The starting design was a nanobody (VHH) of 124 residues, directed at a bacterial protein of the glyoxalase/bleomycin resistance protein/dioxygenase family.

Target sequence: MKRFHIALAVANLDDSIADYSRRLGQPPSAIVPGKYAMWRTDLLNFSINETPAQAGQLRHVGFEDDSAAAYSSSVDVNGLEWELFSAAEQDARIVSTYGKAVRSTPL

Starting nanobody: QVQLQESGGGLVQTGGSLRLSCKASGRTFKDYLIAWSRQAPGKQREFVASISPDEGPPYYSGSVKGRFTVSRDNAKETVYLQMNDLKPEDSAVYYCAAIDVELFESRRRGNVYWGRGTQVTVSS

Backbone model:
């Protein structure tokens, strides 16, 4: 499975979770209160970070790909960062970065 | 403070049908987007279907589109998932989730509430 990844800075996490969940038609796959949320749709891996001063800015793009053996990134000719990672590796990095604050997982 | 209770799971043969129910209690049901997700052993939880509080269309993952139908009865505070033409790969614990997406009146925007899940097993 392969999804296009977009990472966006937002001003208010809770407002953005409500807005983007309505637009994407599903709740986030992961939430770190006050910091981060991420959705996985059929085609899209959409993540947001609460950084009000940068609200609306694109942080990076990339691909979530089941065949990726490890996280990697590169910078394109315009200076935009492109990441490559598996869904499992993204989940592990969210847990290692934020610990017990991660939500949206059943019990 | 929403509690969600799934029901309707069970054992069914390939090609069969089941209807799952997600009963909500506590808060104003009509303001929530309600989603179904599923998780098989050793796999990541995946989105199945959802229905918004507004008159917008329901959403389906590509794996279930055309076979599953989600519907909502606000008077009964219940969301249904009708699952037809079931396949062994549909076997999972099915969870419903509610998220308050009403931007105008939400005091708890962005909170996600999960049910305990109901097992669906599709035999060959």
């Amino acid at each position: 499975m392969k999804r296009f990844h977009i990472a966006l800075a937002v001003a208010n996490l809770d407002d953005s979770i409500a807005d983007y969940s309505r637009r994407l038609g599903q709740p986030p796959s992961a939430i770190v209160p006050g910091k981060y949320a991420m959705w996985r749709t059929d085609l899209l891996n959409f993540s947001i970070n609460e950084t009000p001063a940068q609200a609306g800015q694109l942080r990076h793009v990339g691909f979530e790909d089941d065949s990726a053996a490890a996280y990697s990134s590169s910078v394109d000719v315009n200076g935009l960062e492109w990441e490559l990672f598996s869904a499992a590796e993204q989940d592990a990095r969210i847990v290692s970065t934020y610990g017990k604050a991660v939500r949206s997982t059943p019990l | 403070q929403v509690q969600l209770q799934e029901s309707g799971g069970g054992l069914v043969q390939t090609g069969g049908s089941l209807r799952l129910s997600c009963k909500a209690s506590g808060r104003t049901f009509k303001d929530y987007l309600i989603a179904w997700s599923r998780q098989a052993p050793g796999k990541q939880r995946e989105f199945v279907a959802s229905i918004s509080p507004d008159e917008g269309p329901p959403y389906y993952s590509g794996s279930v589109k055309g076979r599953f139908t989600v519907s909502r009865d606000n008077a009964k505070e219940t969301v249904y998932l009708q699952m037809n033409d079931l396949k062994p790969e549909d076997s999972a614990v099915y969870y419903c989730a509610a998220i308050d997406v009403e931007l105008f009146e939400s005091r708890r925007r962005g909170n996600v509430y999960w049910g305990r899940g109901t097992q669906v097993t599709v035999s060959s």

Residues are numbered sequentially along each chain, without an antibody numbering scheme. All structures and outcomes here are computed predictions, and none was tested experimentally.

The nanobody's three CDR loops gathered around the target's Leu24–Pro27 loop, while CDR3 also lay along the helix bearing target Asp15, Ala18 and Arg22. Framework residues Arg45, Tyr95 and Trp114 met the target's tail at Ser104–Pro106, and framework Gln44 hydrogen-bonded to target Asp91. Each step made substitutions in the template, the best design up to that point.

## Step 1: CDR1 and CDR3

A35R, R109N and G110L in the binder were predicted to weaken binding greatly. Ala35 had rested on target Pro27, Arg109 had formed a salt bridge with target Asp15, and Gly110 had skimmed the helix. No reliable pose emerged, so crowding at the two small residues and loss of charge pairing were only possible explanations.

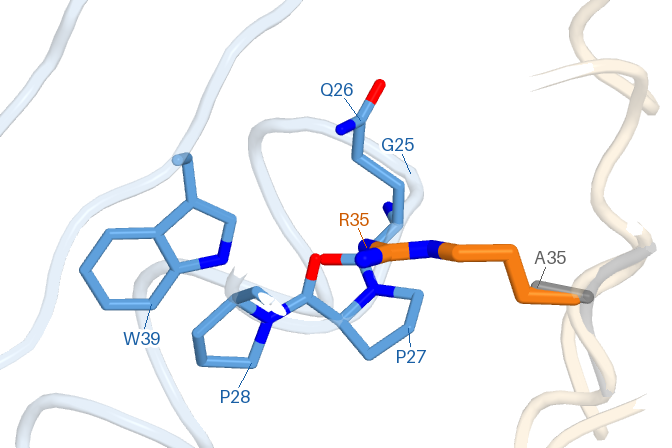
A35R overlaid on the template pose near target Gly25–Pro28 and Trp39, with the old side chain gray, the new one orange and target residues blue. Only one of the repeated predictions is pictured each time, with dashes for its possible hydrogen bonds; only those that persist from model to model count as bonds in the text.

## Step 2: Three CDR3 positions

With I99T, G110Y and V112Q, the binder was expected to bind less avidly. Ile99 and Val112 had both packed against target Pro27, whose nonpolar ring may suit polar replacements poorly. The variant could not be placed with confidence, and the starting design remained the template.

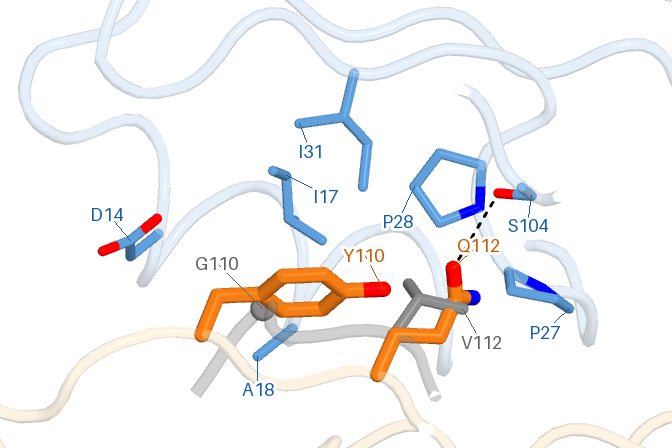
G110Y and V112Q near target Ile17, Pro27 and Ile31.

## Step 3: Positions 99 and 102

The I99V, E102S variant showed improved predicted binding and became the template. Val99, one carbon smaller, kept target Pro27 and added Ser21, while Ser102 gave up the glutamate's faint contact with target Arg22. Binder Leu33 gained target Gln26, and binder Val112 left Pro27. The loop may have settled more comfortably, but neither substitution was tested alone.

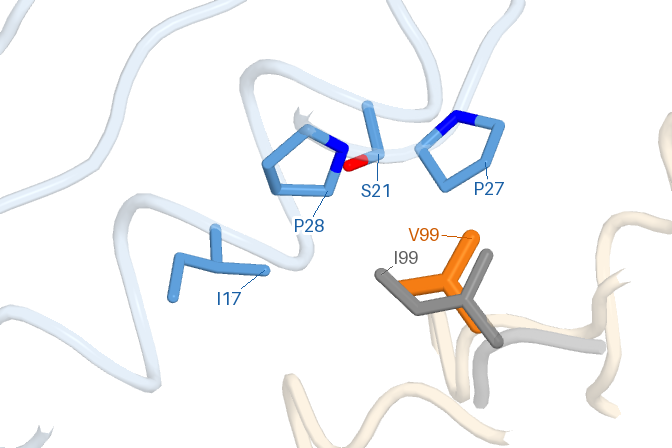
I99V beside target Ser21 and Pro27.

## Step 4: CDR2 and CDR3

S50D, Y59F and L103D were predicted to weaken binding sharply, leaving no dependable pose. Ser50 had hydrogen-bonded to the backbone of target Gly25, Tyr59 had packed on that glycine, and Leu103 had leaned on target Arg22. Aspartate normally cannot donate a hydrogen bond and is costly to bury, making position 50 a plausible culprit.

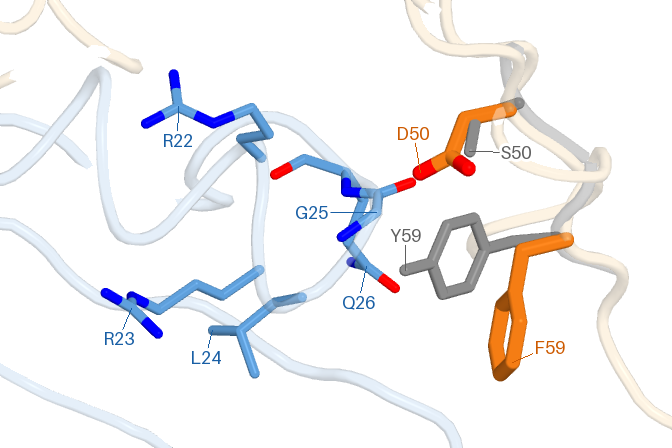
Y59F and S50D overlaid on the template pose near target Arg22–Gln26.

## Step 5: Positions 100 and 103

With D100P and L103F, the modelled binder held the target less avidly. Pro100 only brushed target Ala18, as the aspartate had, and Phe103 lost the leucine's contact with target Arg22. Binder Arg107 took over the Asp15 salt bridge from Arg109, while Leu33 and Val101 each lost a contact. Proline's rigid backbone may have reshaped CDR3.

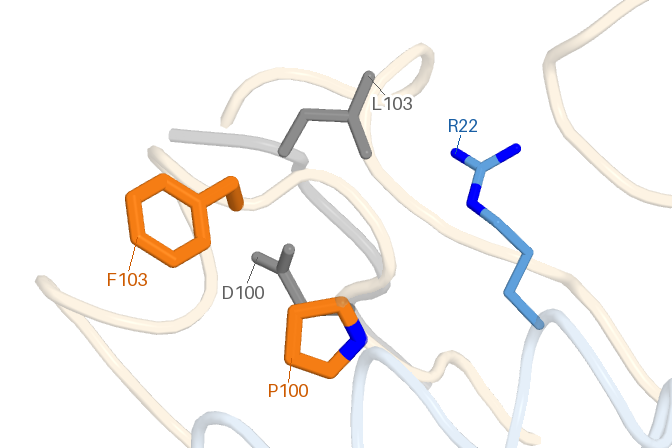
L103F and D100P with target Arg22.

## Step 6: Positions 35 and 112

The A35E, V112I variant showed greatly reduced predicted binding, and its placement was uncertain. Ala35 had touched target Pro27, and Val112 had by then moved to target Ile31. Isoleucine was a modest change, so suspicion fell more on the larger, charged glutamate facing a nonpolar ring.

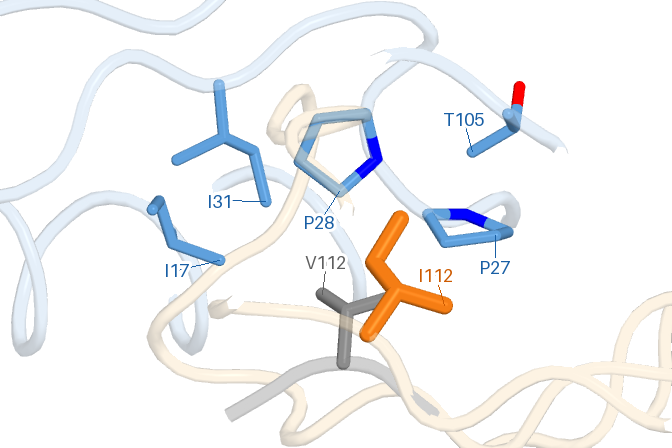
V112I overlaid on the template pose near target Pro27 and Ile31.

## Step 7: Positions 33 and 99

L33K and V99T were predicted to weaken binding severely. Leu33 had covered target Gly25 and Gln26, and Val99 had met target Ser21 and Pro27. No convincing complex formed, perhaps because both substitutions put polar groups where water would be excluded.

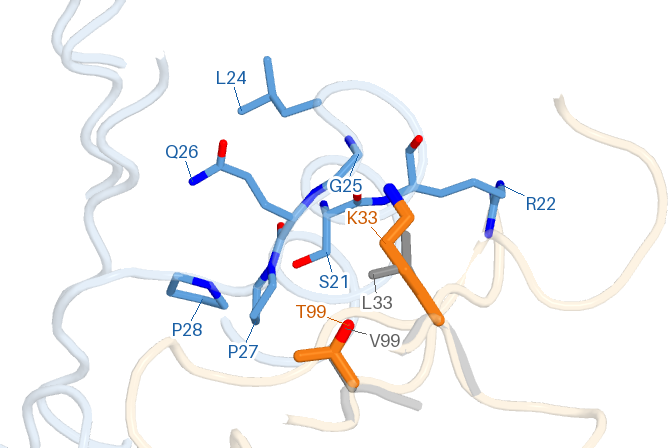
L33K and V99T overlaid on the template pose near target Ser21 and Gly25–Pro27.

## Step 8: Along CDR3

With L103R, S106D and N111L, the binder was expected to bind much as before, and the template was kept. Arg103 brought a like charge close to target Arg22, where leucine had packed. Positions 106 and 111 made no lasting contact before or after. Binder Val101 gained target Ser21 and binder Arg45 lost target Thr105, changes that may have offset each other.

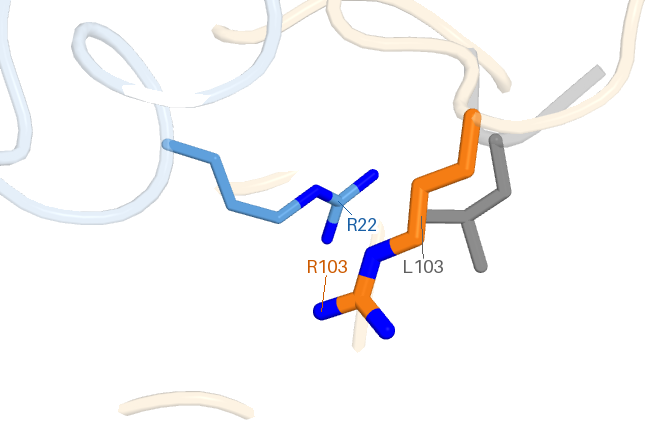
L103R beside target Arg22.

## Step 9: Positions 33 and 112

The L33Y, V112W variant showed far weaker predicted binding. Aromatic rings replaced aliphatic side chains that had fitted against target Gly25, Gln26 and Ile31. They may have been too bulky, though there was no trustworthy pose to check.

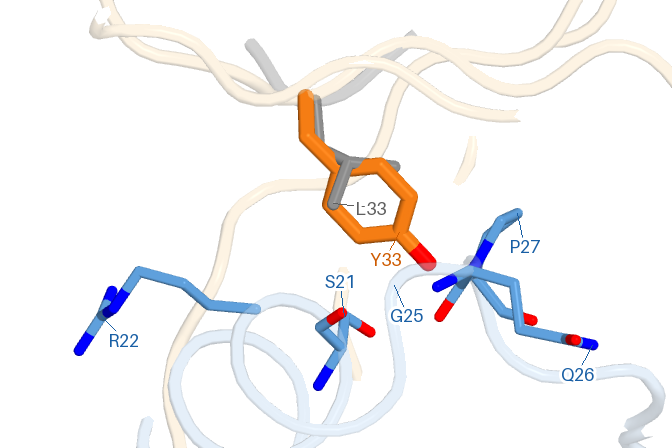
L33Y overlaid on the template pose near target Gly25–Pro27.

## Step 10: Positions 59 and 109

Y59Q and R109Y were predicted to weaken binding. Gln59 only grazed target Leu24 and Gly25, losing the tyrosine's packing. Tyr109 gave up the Asp15 salt bridge and Ala18 contact, merely brushing target Asp14, and binder Val101 also left Ala18. Either loosened patch could have been responsible.

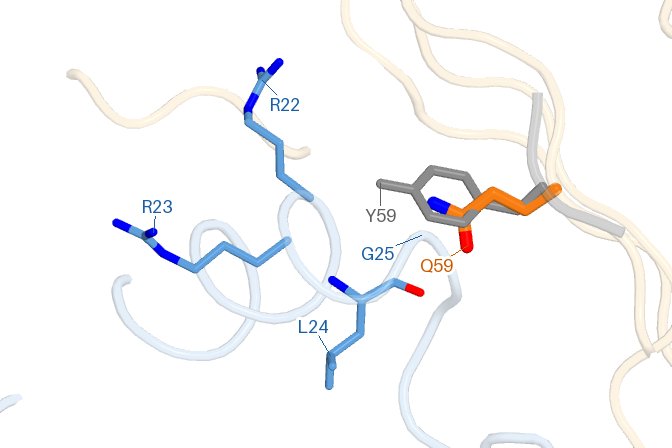
Y59Q beside target Leu24 and Gly25.

## Step 11: Positions 35, 103 and 109

With A35M, L103M and R109L, the binder was expected to bind far less avidly. The replaced residues had contacted target Pro27, Arg22 and Asp15, respectively, and the variant found no secure position. Methionine is uncharged, which hinted that size alone might be a problem at position 35.

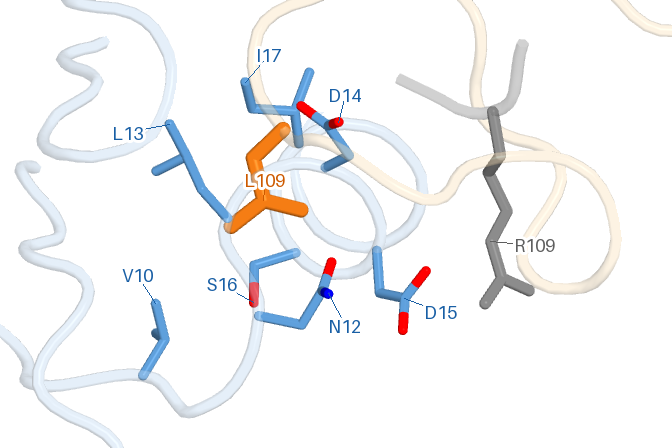
R109L overlaid on the template pose near target Asp14, Asp15 and Ile17.

## Step 12: Positions 99, 101 and 109

The V99R, V101M, R109S variant showed much reduced predicted binding, with an unresolved pose. Val99 had fitted against target Ser21 and Pro27, and Val101 against target Ala18 and Arg22. Longer side chains may have pushed CDR3 off the helix, while serine could not maintain the salt bridge to target Asp15.

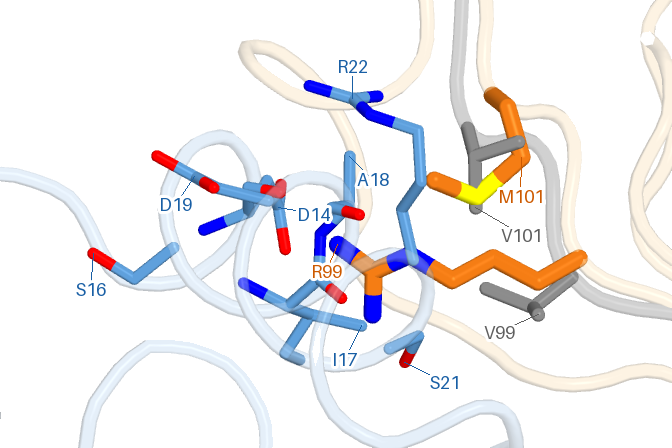
V99R and V101M overlaid on the template pose near target Ala18, Ser21 and Arg22.

## Step 13: Positions 59, 99 and 109

Y59I, V99I and R109N were predicted to weaken binding. Ile59 still met target Gly25, and Ile99 met both Ser21 and Pro27, so that pair of contacts did not require valine. Asn109 lost the Asp15 salt bridge, which binder Arg108 picked up. Binder Val112 regained Pro27 and Val101 lost Ala18. These exchanges did not clearly explain the decline.

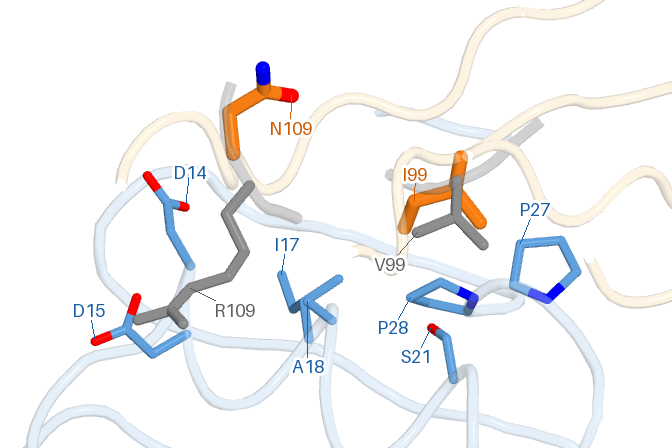
V99I and R109N near target Asp15, Ala18, Ser21 and Pro27.

## Step 14: Positions 35, 100 and 110

With A35M, D100Y and G110M, the modelled binder held the target far less avidly. All three side chains grew, one facing target Pro27 and two where the binder had just skimmed the helix. Light contact need not mean spare room, although the ill-defined pose could not confirm a clash.

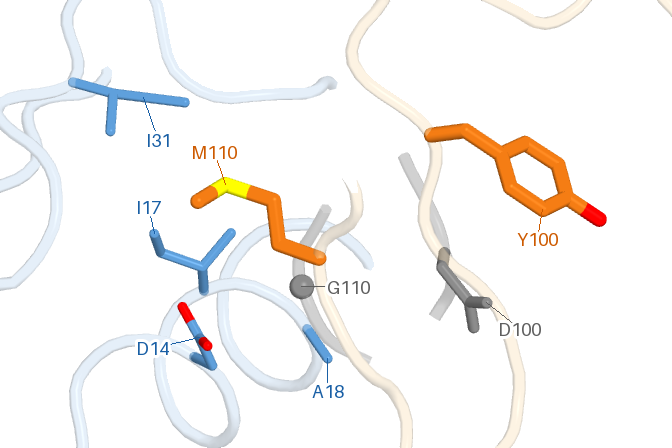
G110M and D100Y overlaid on the template pose near target Asp14, Ile17 and Ala18.

## Step 15: Positions 58, 101 and 105

The P58T, V101T, E105R variant showed improved predicted binding and became the template. Thr101 packed on target Ser21 and Arg22, without the valine's Ala18 contact or backbone hydrogen bond. Positions 58 and 105 made no persistent contact before or after, and binder Arg45 gained a hydrogen bond to the backbone of target Pro106. Threonine keeps valine's shape while adding a hydroxyl, which may suit this partly polar patch, but its contribution was not isolated.

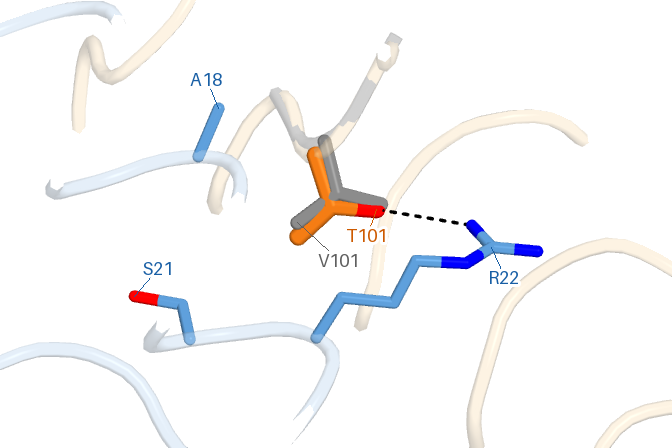
V101T beside target Ala18, Ser21 and Arg22.

## Step 16: Positions 99 and 110

V99N and G110R were predicted to weaken binding greatly, and the binder's placement became doubtful. Asparagine put a polar amide where valine had met target Ser21 and Pro27. Arginine might have paired with target Asp14, which Gly110 had grazed, but may not have fitted.

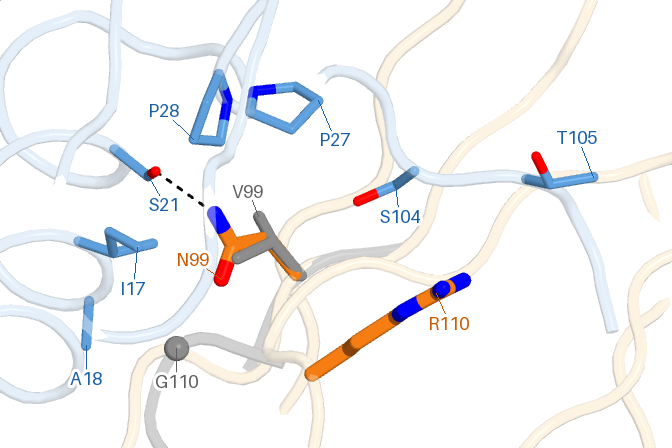
V99N and G110R near target Ile17, Ser21 and Pro27.

## Step 17: Positions 59 and 109

With Y59R and R109E, the binder was expected to bind less avidly. Arg59 still packed on target Gly25, and binder Arg45 gained a hydrogen bond to target Thr105. Arg109 had only brushed target Asp14 in this template, and Glu109 instead grazed the target's Arg103. The contacts explained little, though a negative charge near target Asp14 and Asp15 may have been unwelcome.

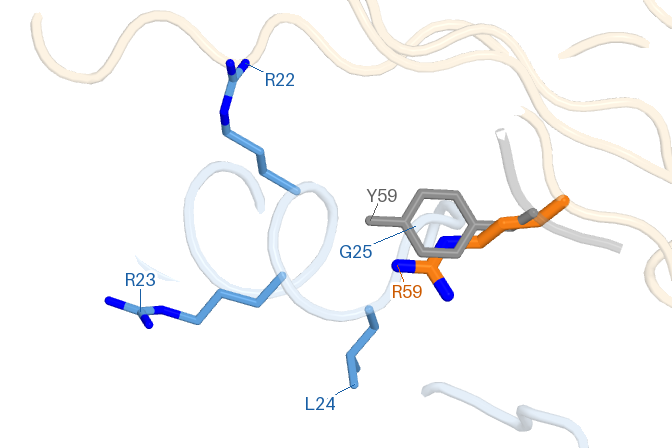
Y59R near target Arg22–Gly25.

## Step 18: Positions 103, 109 and 111

The L103R, R109W, N111L variant showed improved predicted binding and became the template. Leu111 packed on target Asp14 and Ile17, where asparagine had made no stable contact, and Trp109 stood clear of the target. Binder Arg103 packed on target Arg22, firming up the leucine's faint touch; arginines can stack despite their like charge. Binder Arg105 reached target Ala18, while Arg45 lost its Pro106 hydrogen bond. L103R and N111L had brought no net gain in step 8, so any benefit probably depended on the surrounding sequence.

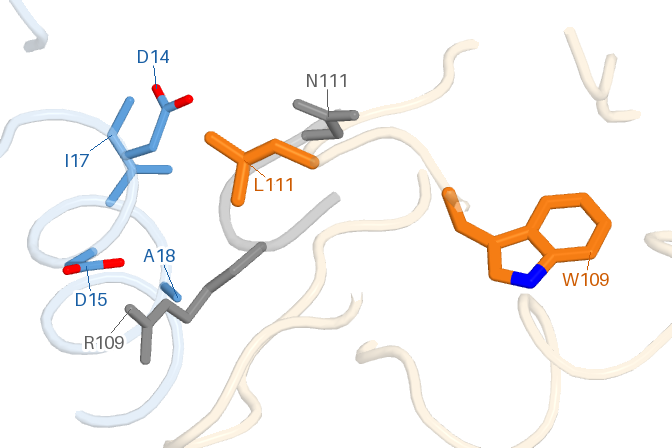
N111L and R109W near target Asp14, Asp15, Ile17 and Ala18.

## What the target favors

The best design came from step 18 and carried P58T, I99V, V101T, E102S, L103R, E105R, R109W and N111L. It was predicted to bind far better than the starting design, with moderate confidence in the modelled interface.

Final nanobody: QVQLQESGGGLVQTGGSLRLSCKASGRTFKDYLIAWSRQAPGKQREFVASISPDEGPTYYSGSVKGRFTVSRDNAKETVYLQMNDLKPEDSAVYYCAAVDTSRFRSRRWGLVYWGRGTQVTVSS

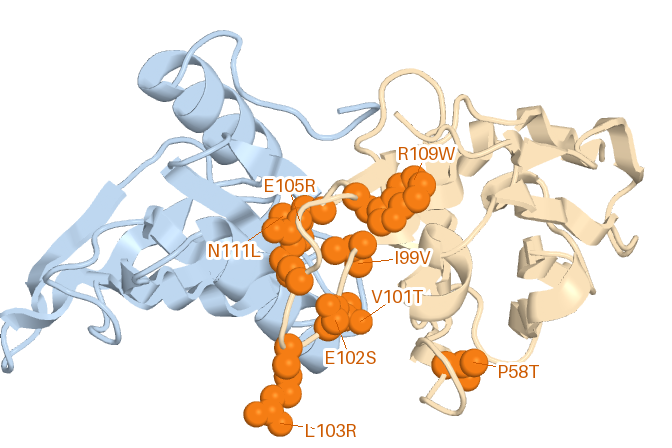
The final complex, with the target pale blue, the binder pale orange and side chains that differ from the start shown as orange spheres.

Because substitutions always came in groups, preferences at single positions are inferences. Against the target's Gly25–Pro27 loop, the predictions favor aliphatic Leu33 and Val99, small Ala35, hydrogen-bonding Ser50, and aromatic Phe47 and Tyr59. Binder Val112 covered target Ile31, while framework Gln44, Gly62 and Trp114 held target Asp91, Asp42 and the tail, respectively.

Along the helix, the predictions favor compact Thr101 at target Ser21 and Arg22, with its backbone hydrogen bond restored in the final design, and nonpolar Leu111 at target Ile17. The long side chains of binder Arg103 and Arg105 supplied further packing, and the salt bridge to target Asp15 was ultimately dispensable. The predictions argue against enlarging binder Ala35 or Gly110, placing polar residues at position 99, and replacing Leu33, Ser50, Tyr59 or Val112, since every variant that did so fared worse.